# Substitutions in a minibinder against a DUF2249 domain-containing protein

The target was a DUF2249 domain-containing protein from Campylobacterota, or possibly one domain of it.

Target sequence: MNIENSTPIKVENATVEFVKGTMGPITTYLFDTTKGGHPMVNAMAGLAILKENEQLIMLNHCPPSGLYPKIADEFDYIDHELPNGVTQIVFSKKSNATNITDFSATSCSGGCG

Starting binder sequence: PPLTPEERRRARLLRKVMRFLERQGFPELAPEVIRRMETEPSYESAPVNVVELVAERRKARRQ

All structures and outcomes were computed, with each effect judged by a score of the predicted interface and nothing measured in a lab.

## The central patch around target I78 and H80

The first variant made the substitution P47->Y in the binder's third helix, where proline lay against target I78, H80 and V90. It was predicted to bind far worse than the starting design, which remained the reference. No reliable binding pose emerged, perhaps because tyrosine was too bulky for this largely nonpolar patch.

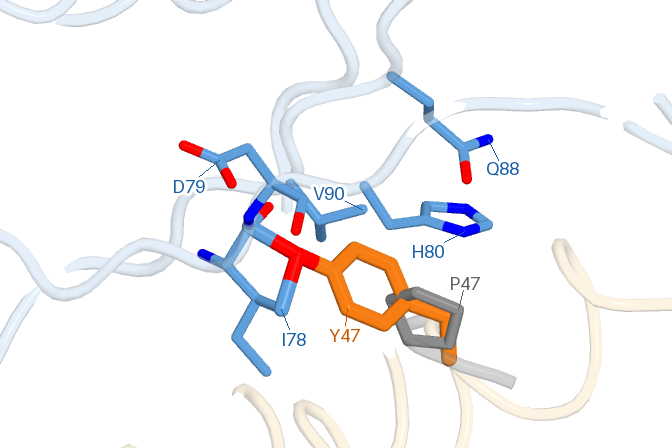
P47->Y is shown with the old side chain in gray, the new one in orange, and target residues including I78, H80 and V90 in blue. Dashes in these pictures mark polar contacts in a single prediction; the discussion ignores those that don't recur across predictions.

The next variant paired P47->L with F20->Y in the first helix, where phenylalanine rested on target D76 and I78. The predicted effect was negative. The binder could not be placed with confidence, and the effects of the leucine and the added hydroxyl could not be separated.

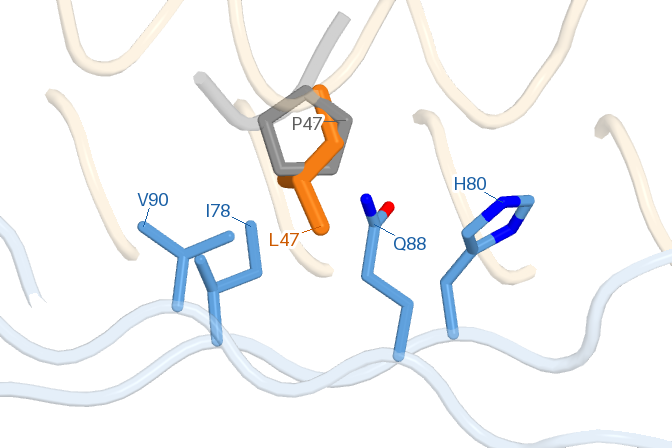
P47->L is shown beside target I78, H80, Q88 and V90.

L13->G removed a first-helix side chain that touched target H80. This variant underperformed in silico, and its pose was uncertain. Glycine offers little packing surface and tends to destabilize helices, either of which may have mattered.

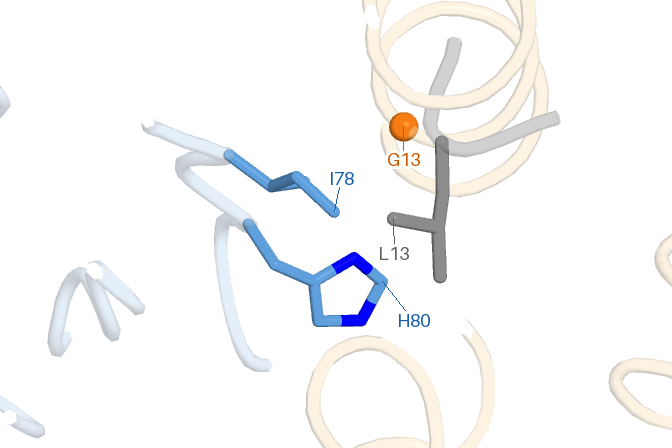
L13->G is shown with target I78 and H80.

## The third helix and its neighbours

S45->N and V48->P came together in the third helix. The serine had no consistent partner, while the valine sat against target M23 and I57. The modelled interface improved greatly, and this variant became the reference. Binder P48 kept both contacts and added target V90, whereas N45 only grazed target M1 and N2. Nearby, binder E44 gained packing against target M1 and a hydrogen bond to its backbone. Proline's compact ring may have suited the hydrophobic surface, though neither substitution was tested alone.

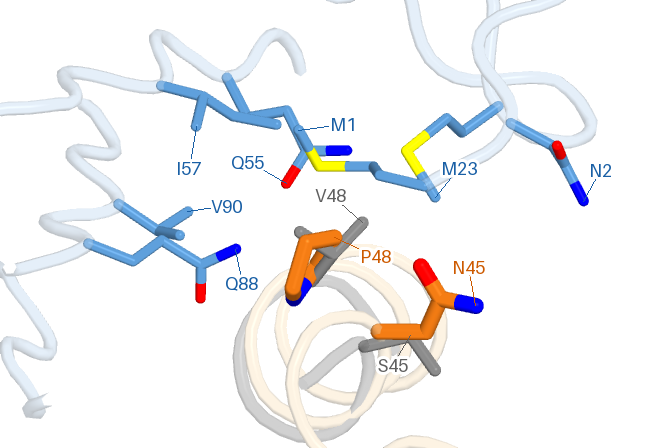
V48->P and S45->N are shown among target M1, N2, M23, I57 and V90.

V51->Q put a longer, polar side chain where valine contacted target Q55 and V90. The result was inferior by the score. Glutamine kept V90 and hydrogen-bonded to target S92, but the Q55 contact disappeared, as did the packing of binder E44 on target M1. The new bond probably did not repay the loss of valine's close fit.

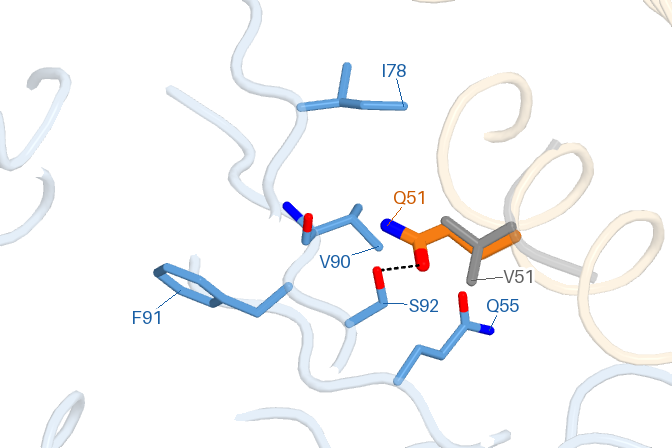
V51->Q is shown near target Q55, V90 and S92.

P47->E was combined with R58->Y, replacing the proline on target I78, H80 and V90 and an arginine hydrogen-bonded to target S95. The predicted effect was strongly negative, with no dependable pose. Burying a carboxylate against nonpolar residues was a plausible cause, although losing the arginine could have contributed.

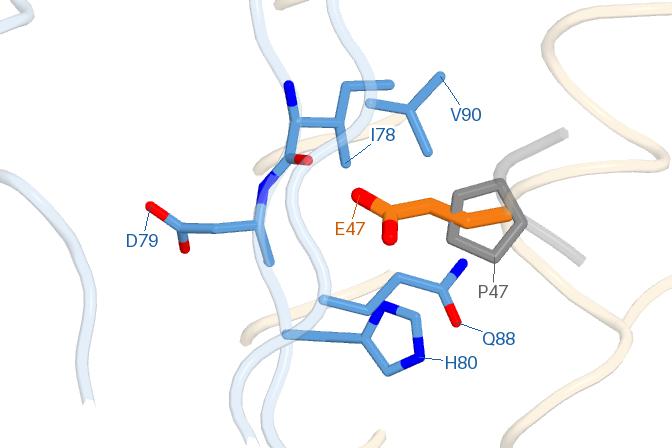
P47->E is shown with target I78, D79, H80 and V90.

E44->K reversed the charge of a residue that touched target M1 and L82, hydrogen-bonded to the M1 backbone, and used its own backbone to bond to target Q88. The modelled interface deteriorated. Lysine retained L82 and Q88 but lost both links to M1, and binder R23 stopped packing against target D76. An acidic side chain may have been the better match for the amino end of the target chain.

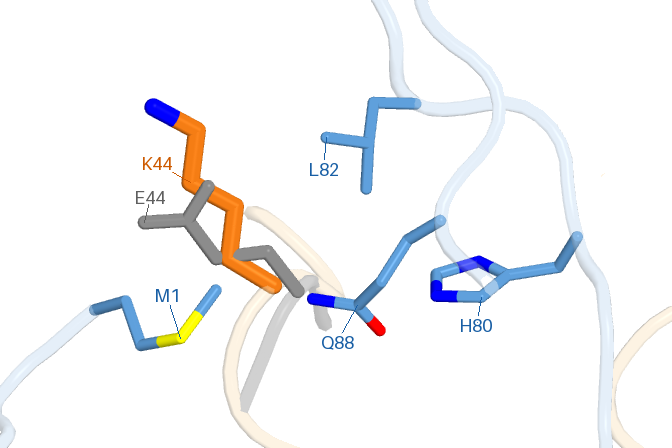
E44->K is shown beside target M1, L82 and Q88.

## The first helix along the target's strand

R9->H and L13->F altered two positions on the first helix. The arginine only brushed target E81, L82 and P83, and the leucine lay on target H80. Together they underperformed the reference in silico. Binder H9 skimmed E81, and F13 still met H80. Binder Y43 gained a backbone hydrogen bond to H80 and V50 reached target I78, but binder P48 lost target I57 and E56 lost target P25. These scattered changes suggested that the binder had shifted unfavorably.

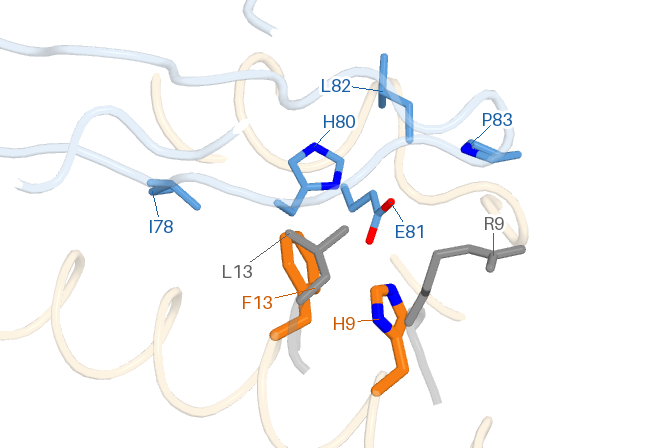
R9->H and L13->F are shown along target H80, E81, L82 and P83.

Another variant joined F20->G, which removed the ring lying on target D76 and I78, to A55->M, which enlarged a residue touching target I26 and N53. It was predicted to bind much worse and had no convincing pose. Lost aromatic packing, a looser helix and crowding by methionine were all possible causes.

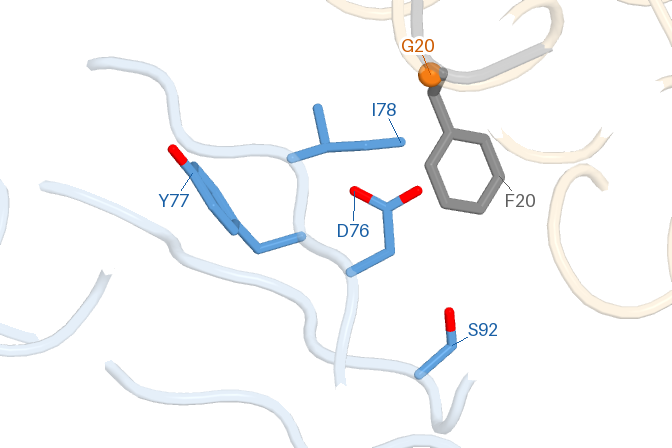
F20->G is shown near target D76, Y77 and I78, with the variant laid onto the earlier design's pose.

L13->Y, made alone, exchanged the leucine on target H80 for a phenol ring. The modelled interface deteriorated sharply. Tyrosine still touched H80, and binder R12 gained a salt bridge to target E81. However, binder K16 and E44 lost their hydrogen bonds to the backbones of target D79 and M1, respectively, and binder R23 lost its packing on target D76. Accommodating the larger ring probably disturbed contacts well beyond it.

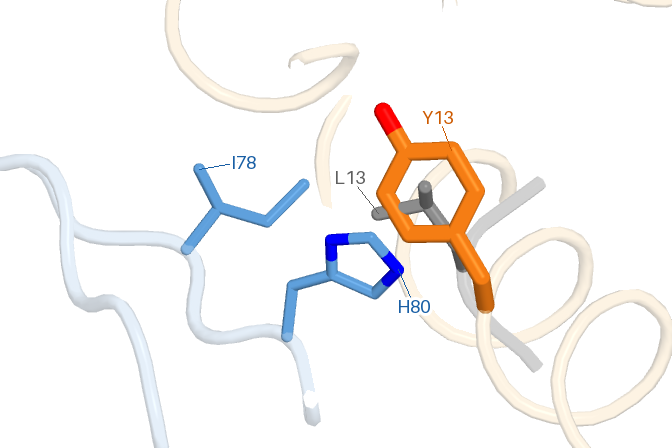
L13->Y is shown next to target I78 and H80.

R9->S shortened the arginine lightly touching target E81, L82 and P83, while E44->P replaced the glutamate engaging target M1, L82 and Q88. This pair was far inferior by the score and yielded no trustworthy pose. Proline has neither a backbone NH nor a carboxylate, so it may have broken the glutamate's hydrogen bonds, but its effect was not isolated.

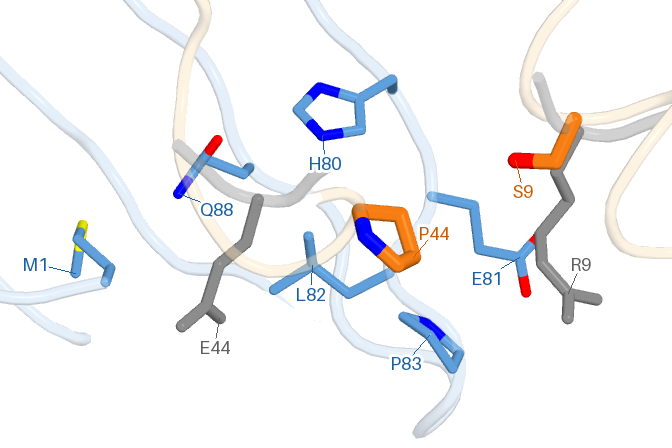
E44->P and R9->S are shown with target M1, E81, L82, P83 and Q88.

## The flanks near target I26 and E81

E52->S shortened a binder glutamate that lay across target P25 and I26. The variant outperformed the reference in silico and took its place. Serine kept I26 and hydrogen-bonded to the backbone of target M23. Hydrogen bonds also appeared between binder N45 and the target N2 backbone, and between the binder P48 backbone and target Q55. The small polar side chain seemed to let the helix settle closer.

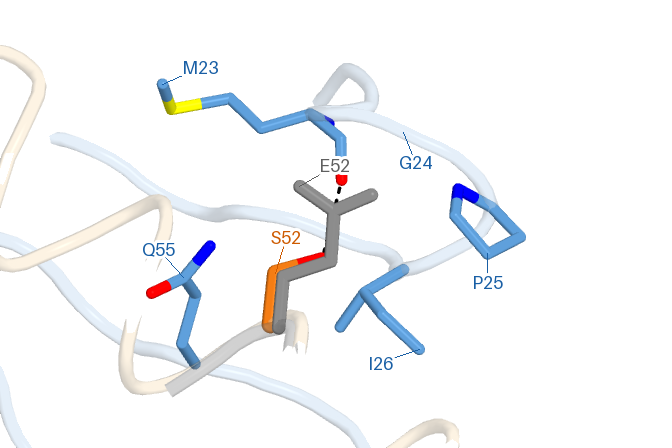
E52->S is shown beside target M23, P25, I26 and Q55.

R9->Y placed an aromatic ring where arginine made glancing contact with target E81, L82 and P83. The predicted effect was neutral, and the arginine was retained. Tyrosine packed against E81 and hydrogen-bonded to its backbone and to target H80, while binder K16 gained packing on target D79. The contacts did not explain why no benefit followed.

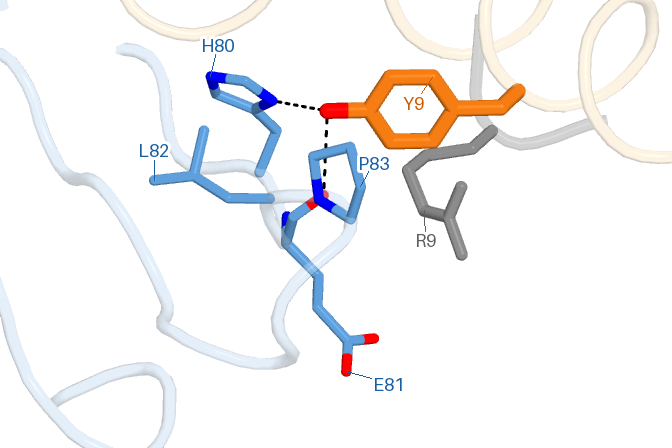
R9->Y is shown with target H80, E81, L82 and P83.

K16->M was tried with A55->N. The lysine formed a salt bridge with target D79 and hydrogen-bonded to its backbone, and the alanine touched target I26 and N53. The variant was predicted to bind worse. Methionine traded both D79 interactions for packing on target I78, and asparagine kept the alanine's partners. The hydrogen bonds from binder N45 and P48 to target N2 and Q55 also vanished. Losing the charge pair was a likely cost, though the larger residue at position 55 may have shared the blame.

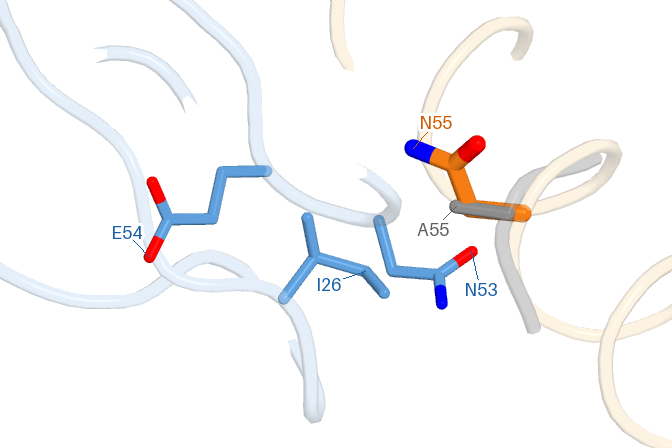
A55->N is shown near target I26, N53 and E54.

L13->F and A55->M enlarged both the leucine on target H80 and the alanine on target I26 and N53. This combination underperformed by a wide margin in silico. Both residues kept their partners, methionine also reached target E54 and S92, and binder S52 hydrogen-bonded to target Q55. Yet binder F20 lost target D76, Y43 lost target P83, and E44 lost its bond to the target M1 backbone. Extra bulk at one or both sites may have levered other regions apart.

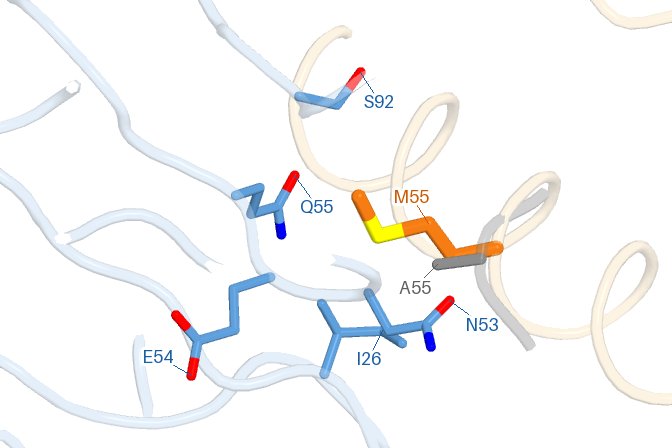
A55->M is shown among target I26, N53, E54 and S92.

E56->Q removed the charge from a binder residue resting on target P25. The modelled interface was essentially unchanged in quality, so the reference stood. Glutamine touched both P25 and target I26, and the outcome suggested that the charge mattered little there.

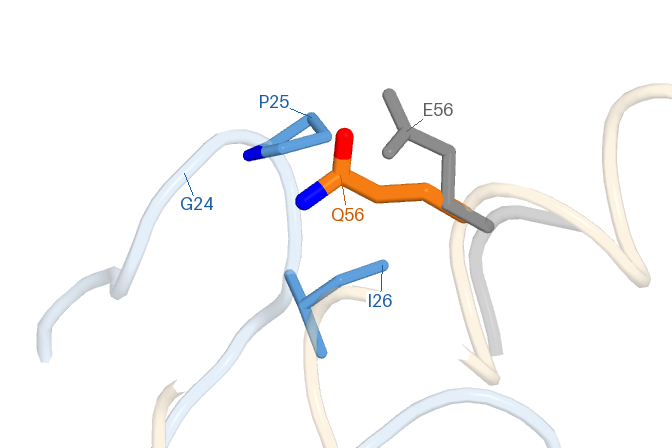
E56->Q is shown with target G24, P25 and I26.

S52->L put a hydrophobic side chain in place of the serine that touched target I26 and bonded to the target M23 backbone. The predicted effect was negative. Leucine lay against target M23, P25 and I26, binder P47 regained target V90, and binder R58 hydrogen-bonded to target N53. However, the serine's hydrogen bond was gone, along with those from binder N45 and P48. Like the original glutamate, leucine may have been too large to allow a close approach.

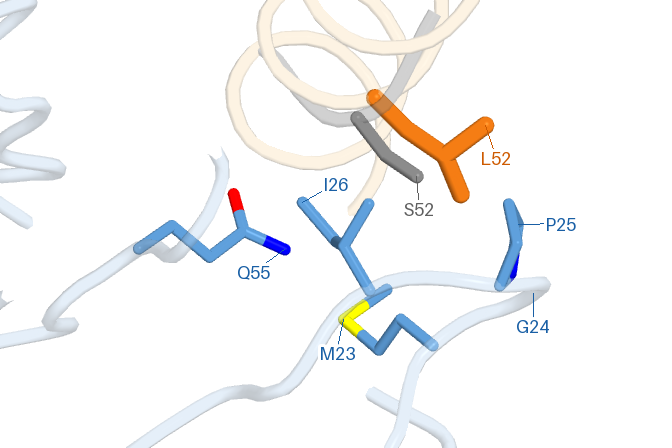
S52->L is shown beside target M23, P25, I26 and Q55.

## Between target I78 and V90

P47->L was made on its own, at a point when the proline contacted target I78 and H80. This variant was predicted to bind better and became the reference. Leucine kept both partners and reached target V90. Binder K16 gained packing on I78 and S52 on target M23, while binder R23 lost a hydrogen bond to the target Y77 backbone. A medium aliphatic side chain apparently filled the patch without tyrosine's bulk or glutamate's charge. The earlier setback with this leucine could have reflected either the accompanying F20->Y or the different surrounding sequence.

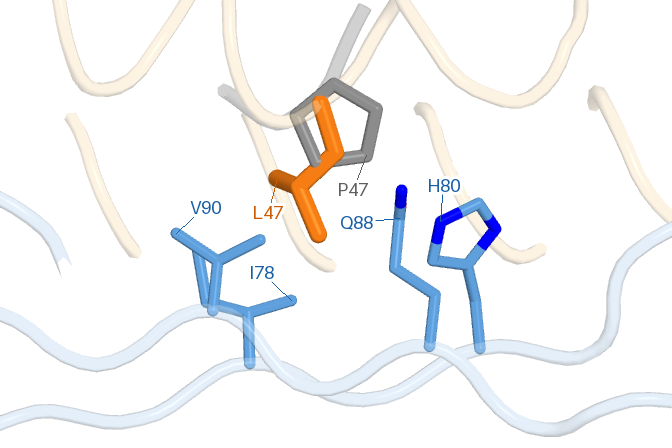
P47->L is shown against target I78, H80, Q88 and V90.

## The interface as a whole

The best design carried S45->N, P47->L, V48->P and E52->S. It was far superior to the start by the score, and its interface was predicted with confidence.

Final binder sequence: PPLTPEERRRARLLRKVMRFLERQGFPELAPEVIRRMETEPSYENALPNVVSLVAERRKARRQ

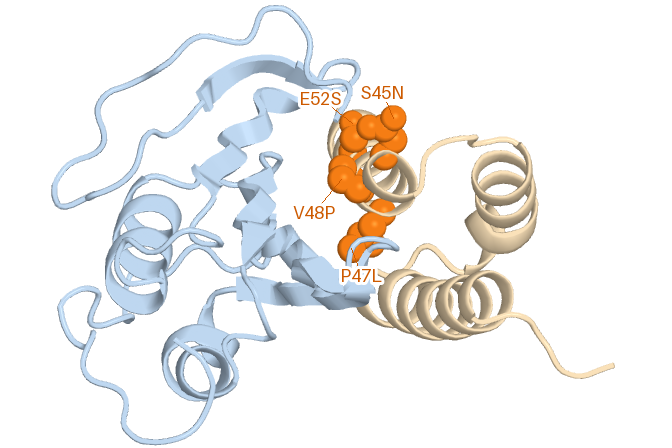
The whole final complex is shown with the target in pale blue, the binder in pale orange, and side chains that differ from the start as orange spheres.

The predictions favored a third helix with compact nonpolar side chains at its center: binder L47 on target I78, H80 and V90, P48 on target M23, I57 and V90, and V51 on target Q55 and V90. Around these, they favored an acidic binder E44 beside target M1 and a small, hydrogen-bonding S52 beside target M23. Binder N45 bonded to the target N2 backbone, but it and P48 were supported only as a pair.

On the first helix, the favored design kept leucine at 13 against target H80, phenylalanine at 20 against target I78, and basic K16 and R23 opposite target D79 and D76. Binder positions 9 and 56 tolerated tyrosine and glutamine, respectively, without benefit.

The predictions argued against glycine or tyrosine at binder position 13, lysine at 44, tyrosine at 47, glutamine at 51 and larger residues at 52. Replacing binder K16 or F20, enlarging A55 or adding charge at 47 also looked unfavorable, though only in paired substitutions. Overall, they favored side chains that fitted their own site while preserving contacts across the rest of the interface.